The target is the bacterial enzyme D,D-heptose 1,7-bisphosphate phosphatase.

Target sequence: MRPAIFLDRDGVIIENCEAYVRSWDDVSFIPAALEALRAVSRSDWAIVIATNQAAVGKGIITLELAHQINQRVVTEVVRCGGRIDAAYLCPHRPDEHCDCRKPKPGMLLRAARDLGLDLSRSVMIGDAITDMEAARAAGVRGILVMTGRGLSEWCTFADTPWFDVADDLACAVELLAPIERIAR

Starting minibinder sequence: SRNEKLFEAKENFVEEAEGMSLDEREIVLRKARFFKWLFIKRNLPEGKEKAIKELDEVIERFK

Predicted complex (target, then binder):
Amino acid sequence: MRPAIFLDRDGVIIENCEAYVRSWDDVSFIPAALEALRAVSRSDWAIVIATNQAAVGKGIITLELAHQINQRVVTEVVRCGGRIDAAYLCPHRPDEHCDCRKPKPGMLLRAARDLGLDLSRSVMIGDAITDMEAARAAGVRGILVMTGRGLSEWCTFADTPWFDVADDLACAVELLAPIERIAR
Amino acid sequence: SRNEKLFEAKENFVEEAEGMSLDEREIVLRKARFFKWLFIKRNLPEGKEKAIKELDEVIERFK
């Protein structure tokens, strides 16, 4: 079974939008994220987006549009020399009590079943404490980045952290153990 | 900008730490050391050394 890098989309790969990402025009890539995705593109890591998209459940965008935006994100990462193997999206509002919305581990667990992932060797990289909680609930290592909401989340976090911290996705991937290259 | 947000967050932290007691040592040291690491890591055009000096003063008070 492969180890995975689970990624939040907003605040990690693309800039966070206070008013939700509602169209491609709202998408702005974080340059360090594109660097990081290039650096791990030839590794054995499964690279998996796991994103909460409550804008769908709130009726702000359709599920189809949310998937199209994710697909365009993947296409641009590939164009820039990176790789994303799968994208998982929770469309629910916080009050719908679904099994997939972070801090619940449902998207990570589903990815593990679908892709044959070893969660004990995997990592979740996110910009919110809810990402760290989803990782812990799935038995996955957490790394909080200071992009997006991460600096604010870290500044208000008062407990002993169970997760690592990094300045951005490029720094976060530097914390990972080397994985043998798949291709020569 | 990310750098402006970093300086603002550091100023708020330093001000908050001035009001904190030594009973809160572990939390203050963890945050101060991480802020210092961020300032060292980033390529900041100005203000880096002053910020690091302020953080070193917090670390010295609480260690």

All structures and effects on binding described here were computed, and none was measured in an experiment.

## Variant 1: p.Phe34Thr

Swapping Phe34 for threonine in the binder's second helix was predicted to boost binding greatly. The phenylalanine had rested against the target's Met146, Trp154 and Val165, whereas threonine touched only Trp154. A smaller footprint does not explain the gain, although the bulky ring may have been awkward to fit among its neighbours in this design. The variant became the best design so far.

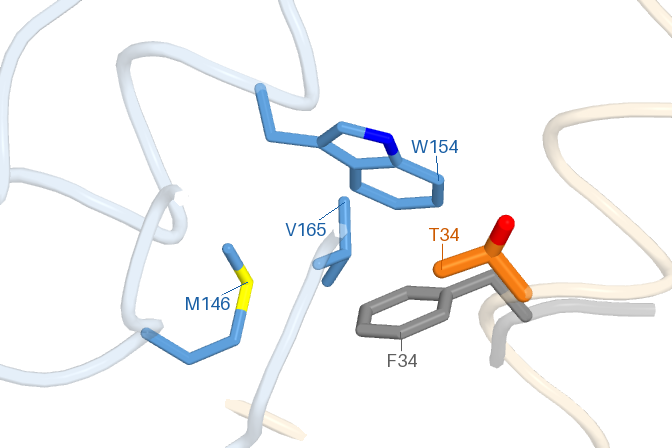
The p.Phe34Thr swap, with the old side chain in gray, the new one in orange, and target residues Met146, Trp154 and Val165 in blue. These views use one predicted model apiece and draw its polar contacts as dashes; a bond that most other predictions lack is treated as absent in the text.

## Variant 2: p.Lys31His

Histidine in place of Lys31, about a turn earlier on the same helix, ranked far lower than the best design so far. The lysine had hydrogen-bonded to the target's backbone at Cys155 and Phe157, and with histidine the binder could not be placed reliably. Lysine carries its amino group at the end of a long, flexible chain, and a shorter, stiffer histidine probably could not reach the same backbone oxygens. Lys31 stayed.

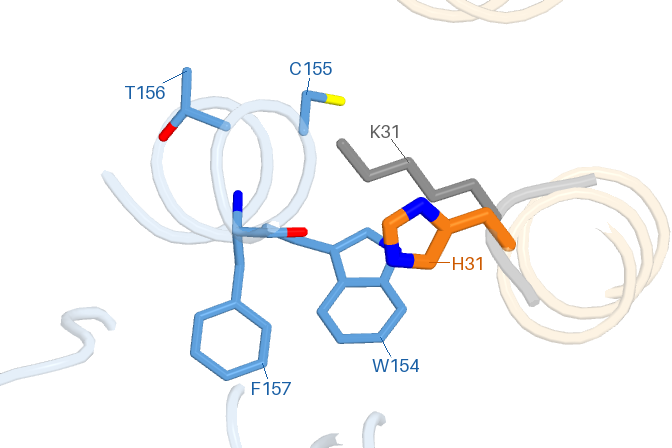
The p.Lys31His swap beside target residues Trp154, Cys155, Thr156 and Phe157.

## Variant 3: p.Thr34Gly

Removing the side chain at binder position 34 sharply diminished predicted binding. Threonine had leaned on the target's Trp154, while glycine only grazed Trp154 and Val165, and the binder shifted. Its Glu26 and Ile27 now met the target's Thr160, and its Arg30 hydrogen-bonded to the backbone of Pro161. In exchange, binder residues Arg2, Ala9 and Trp37 lost their packing against the target's Thr147, Leu151 and Ala166, respectively.

Some side chain seems necessary here to seat the helix, and glycine also tends to destabilize helices. Thr34 was kept.

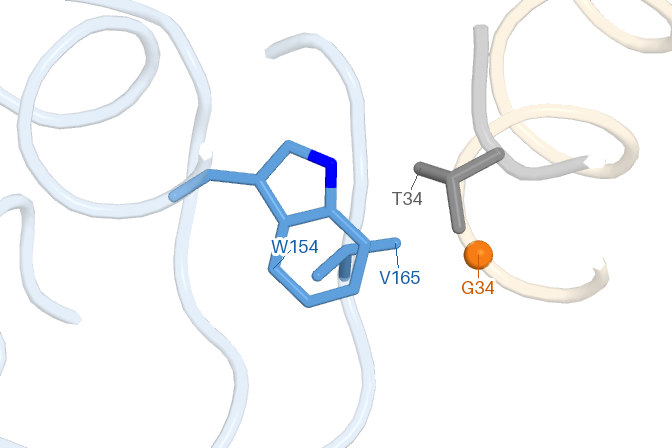
The p.Thr34Gly swap with the target's Trp154 and Val165.

## Variant 4: p.Phe35Val

The variant with valine at position 35, also in the binder's second helix, ranked much lower and was set aside. Phe35 had only brushed the target's Cys155, yet without it the modelled complex became uncertain. So light a contact hardly accounts for the loss. The ring may support the binder's own fold, or valine, which branches close to the backbone, may suit this stretch of helix poorly.

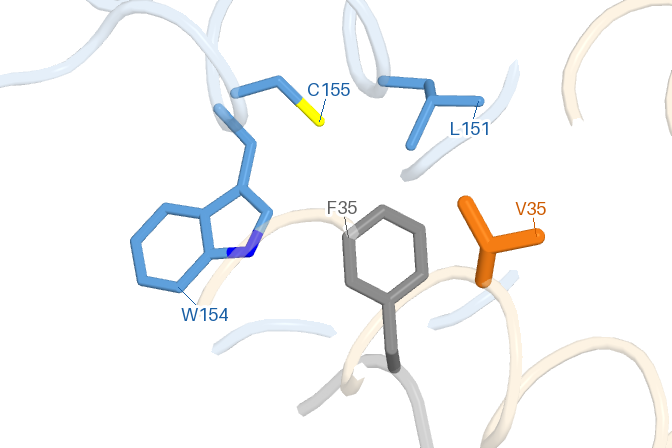
Target residues Leu151, Trp154 and Cys155 around the p.Phe35Val swap.

## Variant 5: p.Arg30Ile

Replacing Arg30 with isoleucine in the binder's second helix was predicted to boost binding. Arginine had lain against the target's Pro161, and isoleucine kept that contact while also reaching Trp154. New hydrogen bonds appeared nearby, from binder Glu26 to target Thr160 and from binder Lys31 to the backbone of target Trp154.

The rings of proline and tryptophan offer a largely nonpolar surface, which plausibly suits an uncharged, hydrophobic side chain better than arginine. Ile30 joined Thr34 in the best design so far.

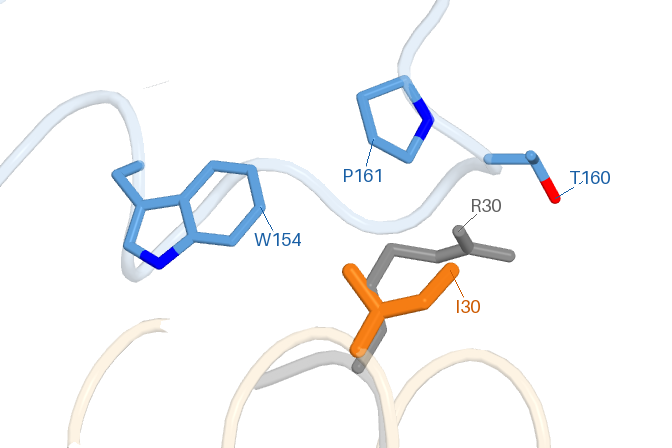
The p.Arg30Ile swap next to the target's Trp154, Thr160 and Pro161.

## Variant 6: p.Thr34Phe

Returning phenylalanine to binder position 34, now alongside Ile30, left the ranking about the same. Threonine at this stage touched the target's Trp154 and Val165. The ring covered both and added Met146 and Ala166, but the binder's Leu38 lost its own contact with Met146.

Threonine's large advantage in the first variant therefore depended on context. Positions 30 and 34 lie a helical turn apart and can both reach target Trp154, so the residue at one may affect what fits at the other. Thr34 remained in place.

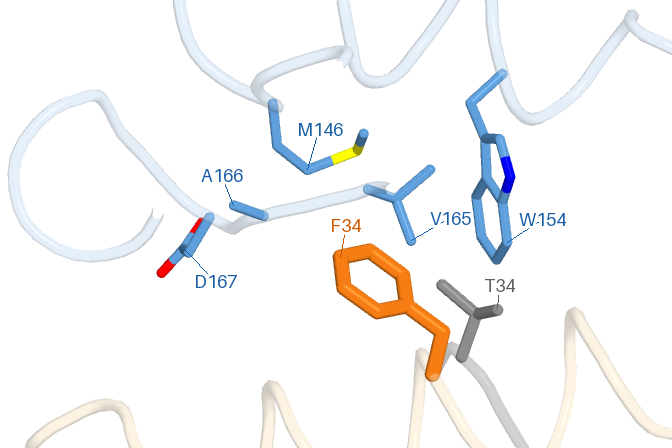
The p.Thr34Phe swap among target residues Met146, Trp154, Val165, Ala166 and Asp167.

## Variant 7: p.Lys31Leu

Predicted binding fell steeply when leucine replaced the binder's Lys31. In the best design so far, this lysine lay against the target's Trp154 and hydrogen-bonded to the backbone of Trp154, Cys155 and Phe157. The leucine variant had no dependable position on the target. Leucine can mimic the greasy stem of lysine, but its side chain cannot donate hydrogen bonds, which suggests that the charged tip mattered. The swap was dropped.

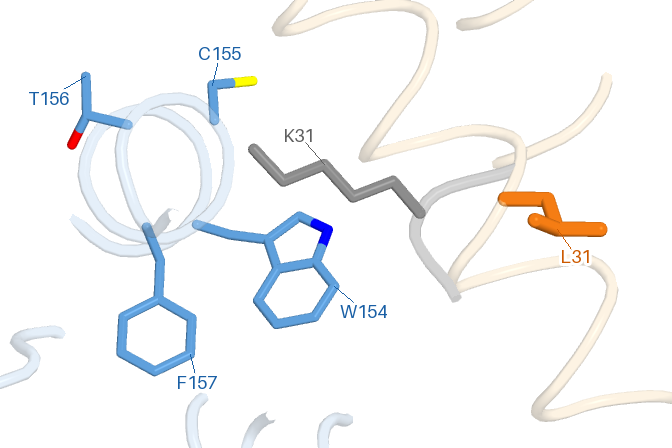
The p.Lys31Leu swap with Trp154, Cys155, Thr156 and Phe157 of the target.

## Variant 8: p.Arg42Tyr

Tyrosine at position 42, in the loop after the binder's second helix, ranked far lower. Arg42 had nestled against the target's Asp167 and formed a salt bridge with it, and after the swap no trustworthy arrangement of the two proteins emerged. Tyrosine is large and can hydrogen-bond, but it has no positive charge to pair with aspartate. That was the likely cost, and Arg42 was retained.

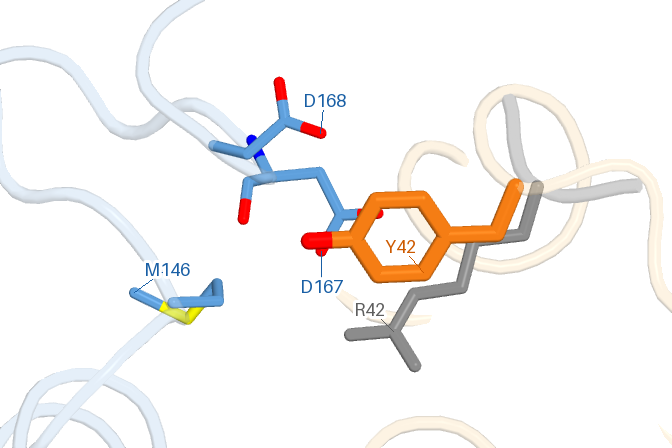
The p.Arg42Tyr variant laid onto the earlier design's pose, with target residues Met146, Asp167 and Asp168.

## Variant 9: p.Lys31Ile

Changing the binder's Lys31 to isoleucine was predicted to diminish binding severely, so lysine stayed. Isoleucine has nothing to replace the hydrogen bonds to the target's backbone at Trp154, Cys155 and Phe157, and the binder's placement was again uncertain. Together with histidine and leucine, this result points to a need for both reach and a positively charged hydrogen-bond donor. Backbone oxygens left exposed near the end of a helix, as they probably are here, make natural partners for lysine.

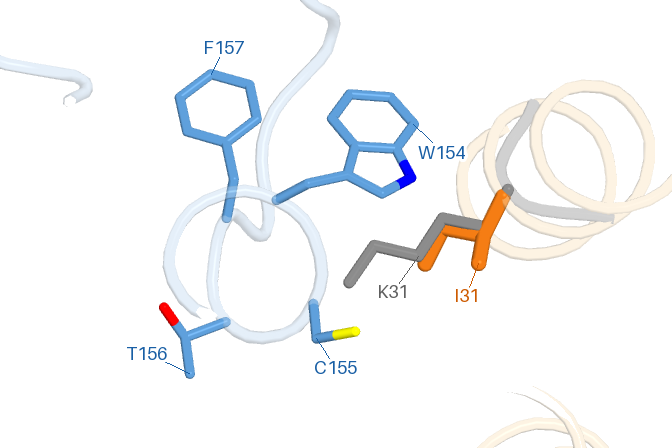
The p.Lys31Ile variant superimposed on the earlier design's pose, beside target residues Trp154, Cys155, Thr156 and Phe157.

## Variant 10: p.Trp37Met

With methionine replacing Trp37, late in the binder's second helix, the design ranked higher. Tryptophan had sat against the target's Ala166, whereas methionine settled on the neighbouring Val165, which binder Thr34 also touched. A slim, flexible hydrophobic chain may follow this target strand more easily than a rigid double ring, though the exchange of contacts alone does not establish why. Met37 was carried forward with Ile30 and Thr34.

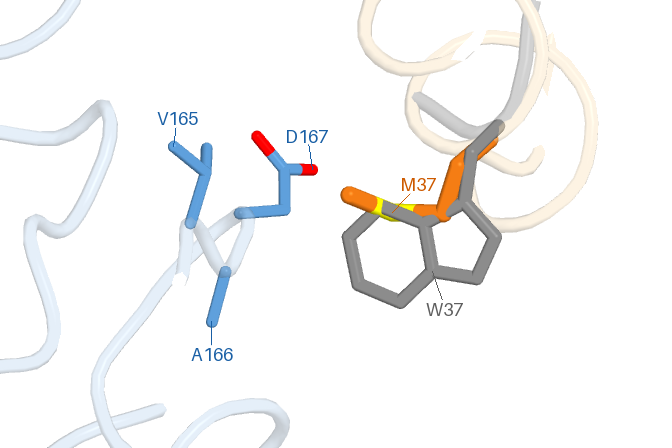
The p.Trp37Met swap alongside the target's Val165, Ala166 and Asp167.

## Variant 11: p.Ala9Trp

In the binder's first helix, swapping Ala9 for tryptophan greatly diminished predicted binding. Alanine had fitted against the target's Leu151, but tryptophan made only glancing contact with Cys155. Binder Lys5 took over the contact with Leu151 and hydrogen-bonded to target Ser152, while binder Ile27 met target Ala158.

Meanwhile, the binder lost the hydrogen bonds from its Arg2 to the backbone of target Asp167 and from its Glu26 to target Thr160, and its Ile30 came away from Trp154. The large ring probably could not fit where a methyl group had, forcing the interface to rearrange. Ala9 was kept.

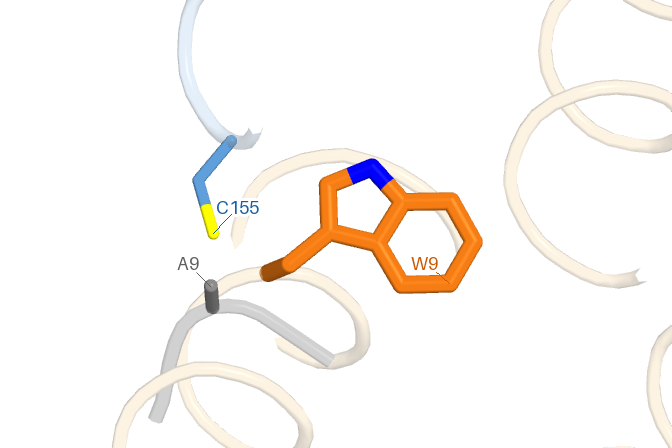
The p.Ala9Trp swap near target Cys155, with the old binder laid onto the new pose.

## Variant 12: p.Ile30Val

Trimming the binder's Ile30 to valine made little difference to the ranking. Valine is a carbon smaller but similarly branched and nonpolar, and it touched the same target residues, Trp154 and Pro161. The extra carbon apparently added little once both rings were within reach. The best design so far kept Ile30.

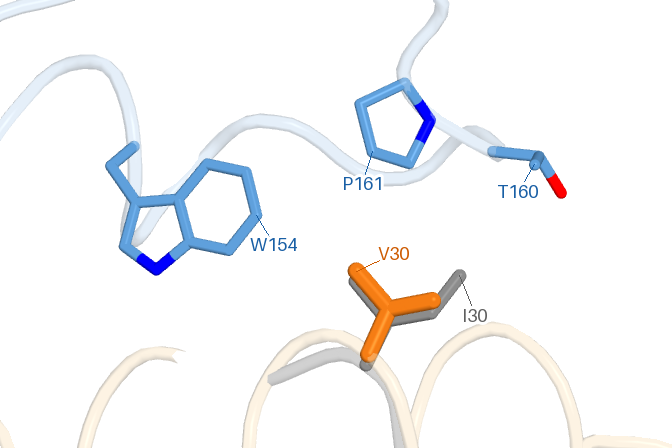
Target residues Trp154, Thr160 and Pro161 around the p.Ile30Val swap.

## Variant 13: p.Thr34Asn

Asparagine at binder position 34 ranked lower than threonine and was not adopted. It still touched the target's Trp154 and Val165, but its surroundings changed. Binder Phe35 gained a contact with Trp154, while Ile30 lost its contact there and Lys31 lost its hydrogen bond to that residue's backbone. The bond from binder Glu26 to target Thr160 also disappeared.

Threonine's methyl group and phenylalanine's ring both present nonpolar surface to this patch. Asparagine's polar amide may have sat less comfortably and disturbed its neighbours.

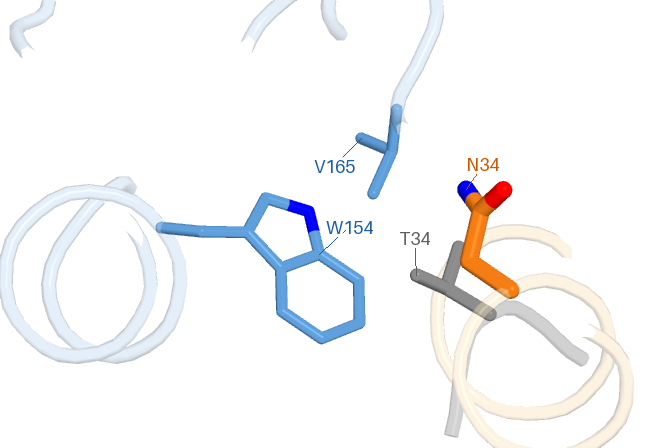
The p.Thr34Asn swap facing the target's Trp154 and Val165.

## Variant 14: p.Arg2Gly

Glycine in place of Arg2, at the start of the binder's first helix, was predicted to diminish binding. Arginine had formed a salt bridge with the target's Asp167 and a hydrogen bond to its backbone. Glycine made no lasting contact with the target, and the more distant bond between binder Glu26 and target Thr160 was lost too. The missing charge pair probably contributed to the drop, which was milder than that for p.Arg42Tyr at the same aspartate. Arg2 stayed.

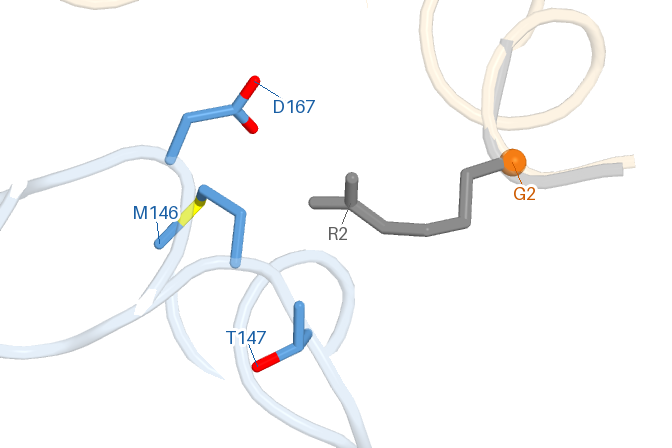
The p.Arg2Gly swap with target residues Met146, Thr147 and Asp167.

## Variant 15: p.Ile30Tyr

Tyrosine at binder position 30 ranked roughly level with isoleucine. It preserved the contacts with the target's Trp154 and Pro161, extended to Thr160 and hydrogen-bonded to Trp154. Binder residues Ile27 and Phe35 also gained contacts, with target Asp159 and Trp154 respectively.

Against that, the binder's Glu26 no longer bonded to Thr160, its Lys31 lost the bond to the Trp154 backbone, and its Arg42 stopped packing against Asp167. The gains and losses appear to have cancelled out, and Ile30 was retained.

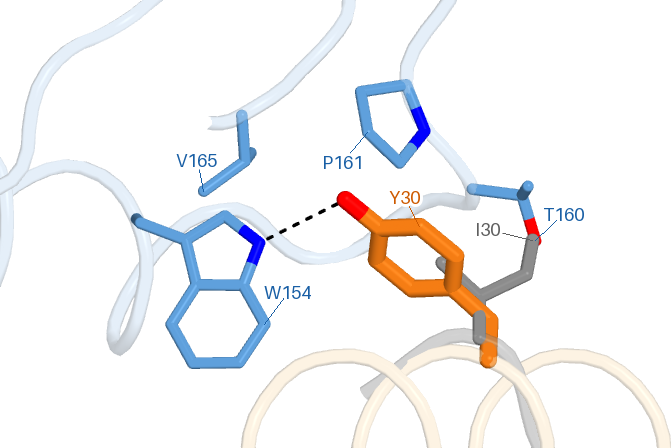
The p.Ile30Tyr swap beside the target's Trp154, Thr160, Pro161 and Val165.

## The best design and what the target wants

The best design overall carried p.Arg30Ile/p.Phe34Thr/p.Trp37Met and ranked far higher than the start, with a confidently predicted interface.

Final sequence: SRNEKLFEAKENFVEEAEGMSLDEREIVLIKARTFKMLFIKRNLPEGKEKAIKELDEVIERFK

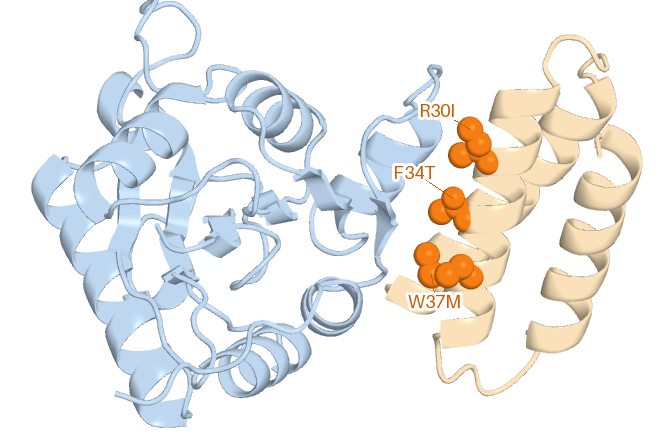
The whole final complex, with the target in pale blue, the binder in pale orange and the side chains that differ from the start as orange spheres.

The predictions favor a binder whose second helix covers the target's nonpolar Trp154, Pro161 and Val165. Binder position 30 did better with an uncharged, hydrophobic side chain than with arginine, and isoleucine, valine and tyrosine were about equal. Position 34 favored some nonpolar surface: threonine served well, and phenylalanine matched it with Ile30 present but fell far behind with Arg30. At position 37, methionine was preferred to tryptophan.

Around that patch, the predictions favor long, positively charged side chains on the binder: Lys31 for the target's backbone at Trp154, Cys155 and Phe157, and Arg2 and Arg42 for its Asp167. The final model also paired binder Glu26 with target Thr160, Leu38 with target Met146 and Asp167, and Lys41 with target Glu174 in a salt bridge, though no swap tested those positions.

For predicted binding, the changes to avoid in the binder are removing the charge at position 2, 31 or 42, putting glycine or asparagine at 34, cutting Phe35 down to valine, and crowding the small Ala9 site with a side chain as large as tryptophan.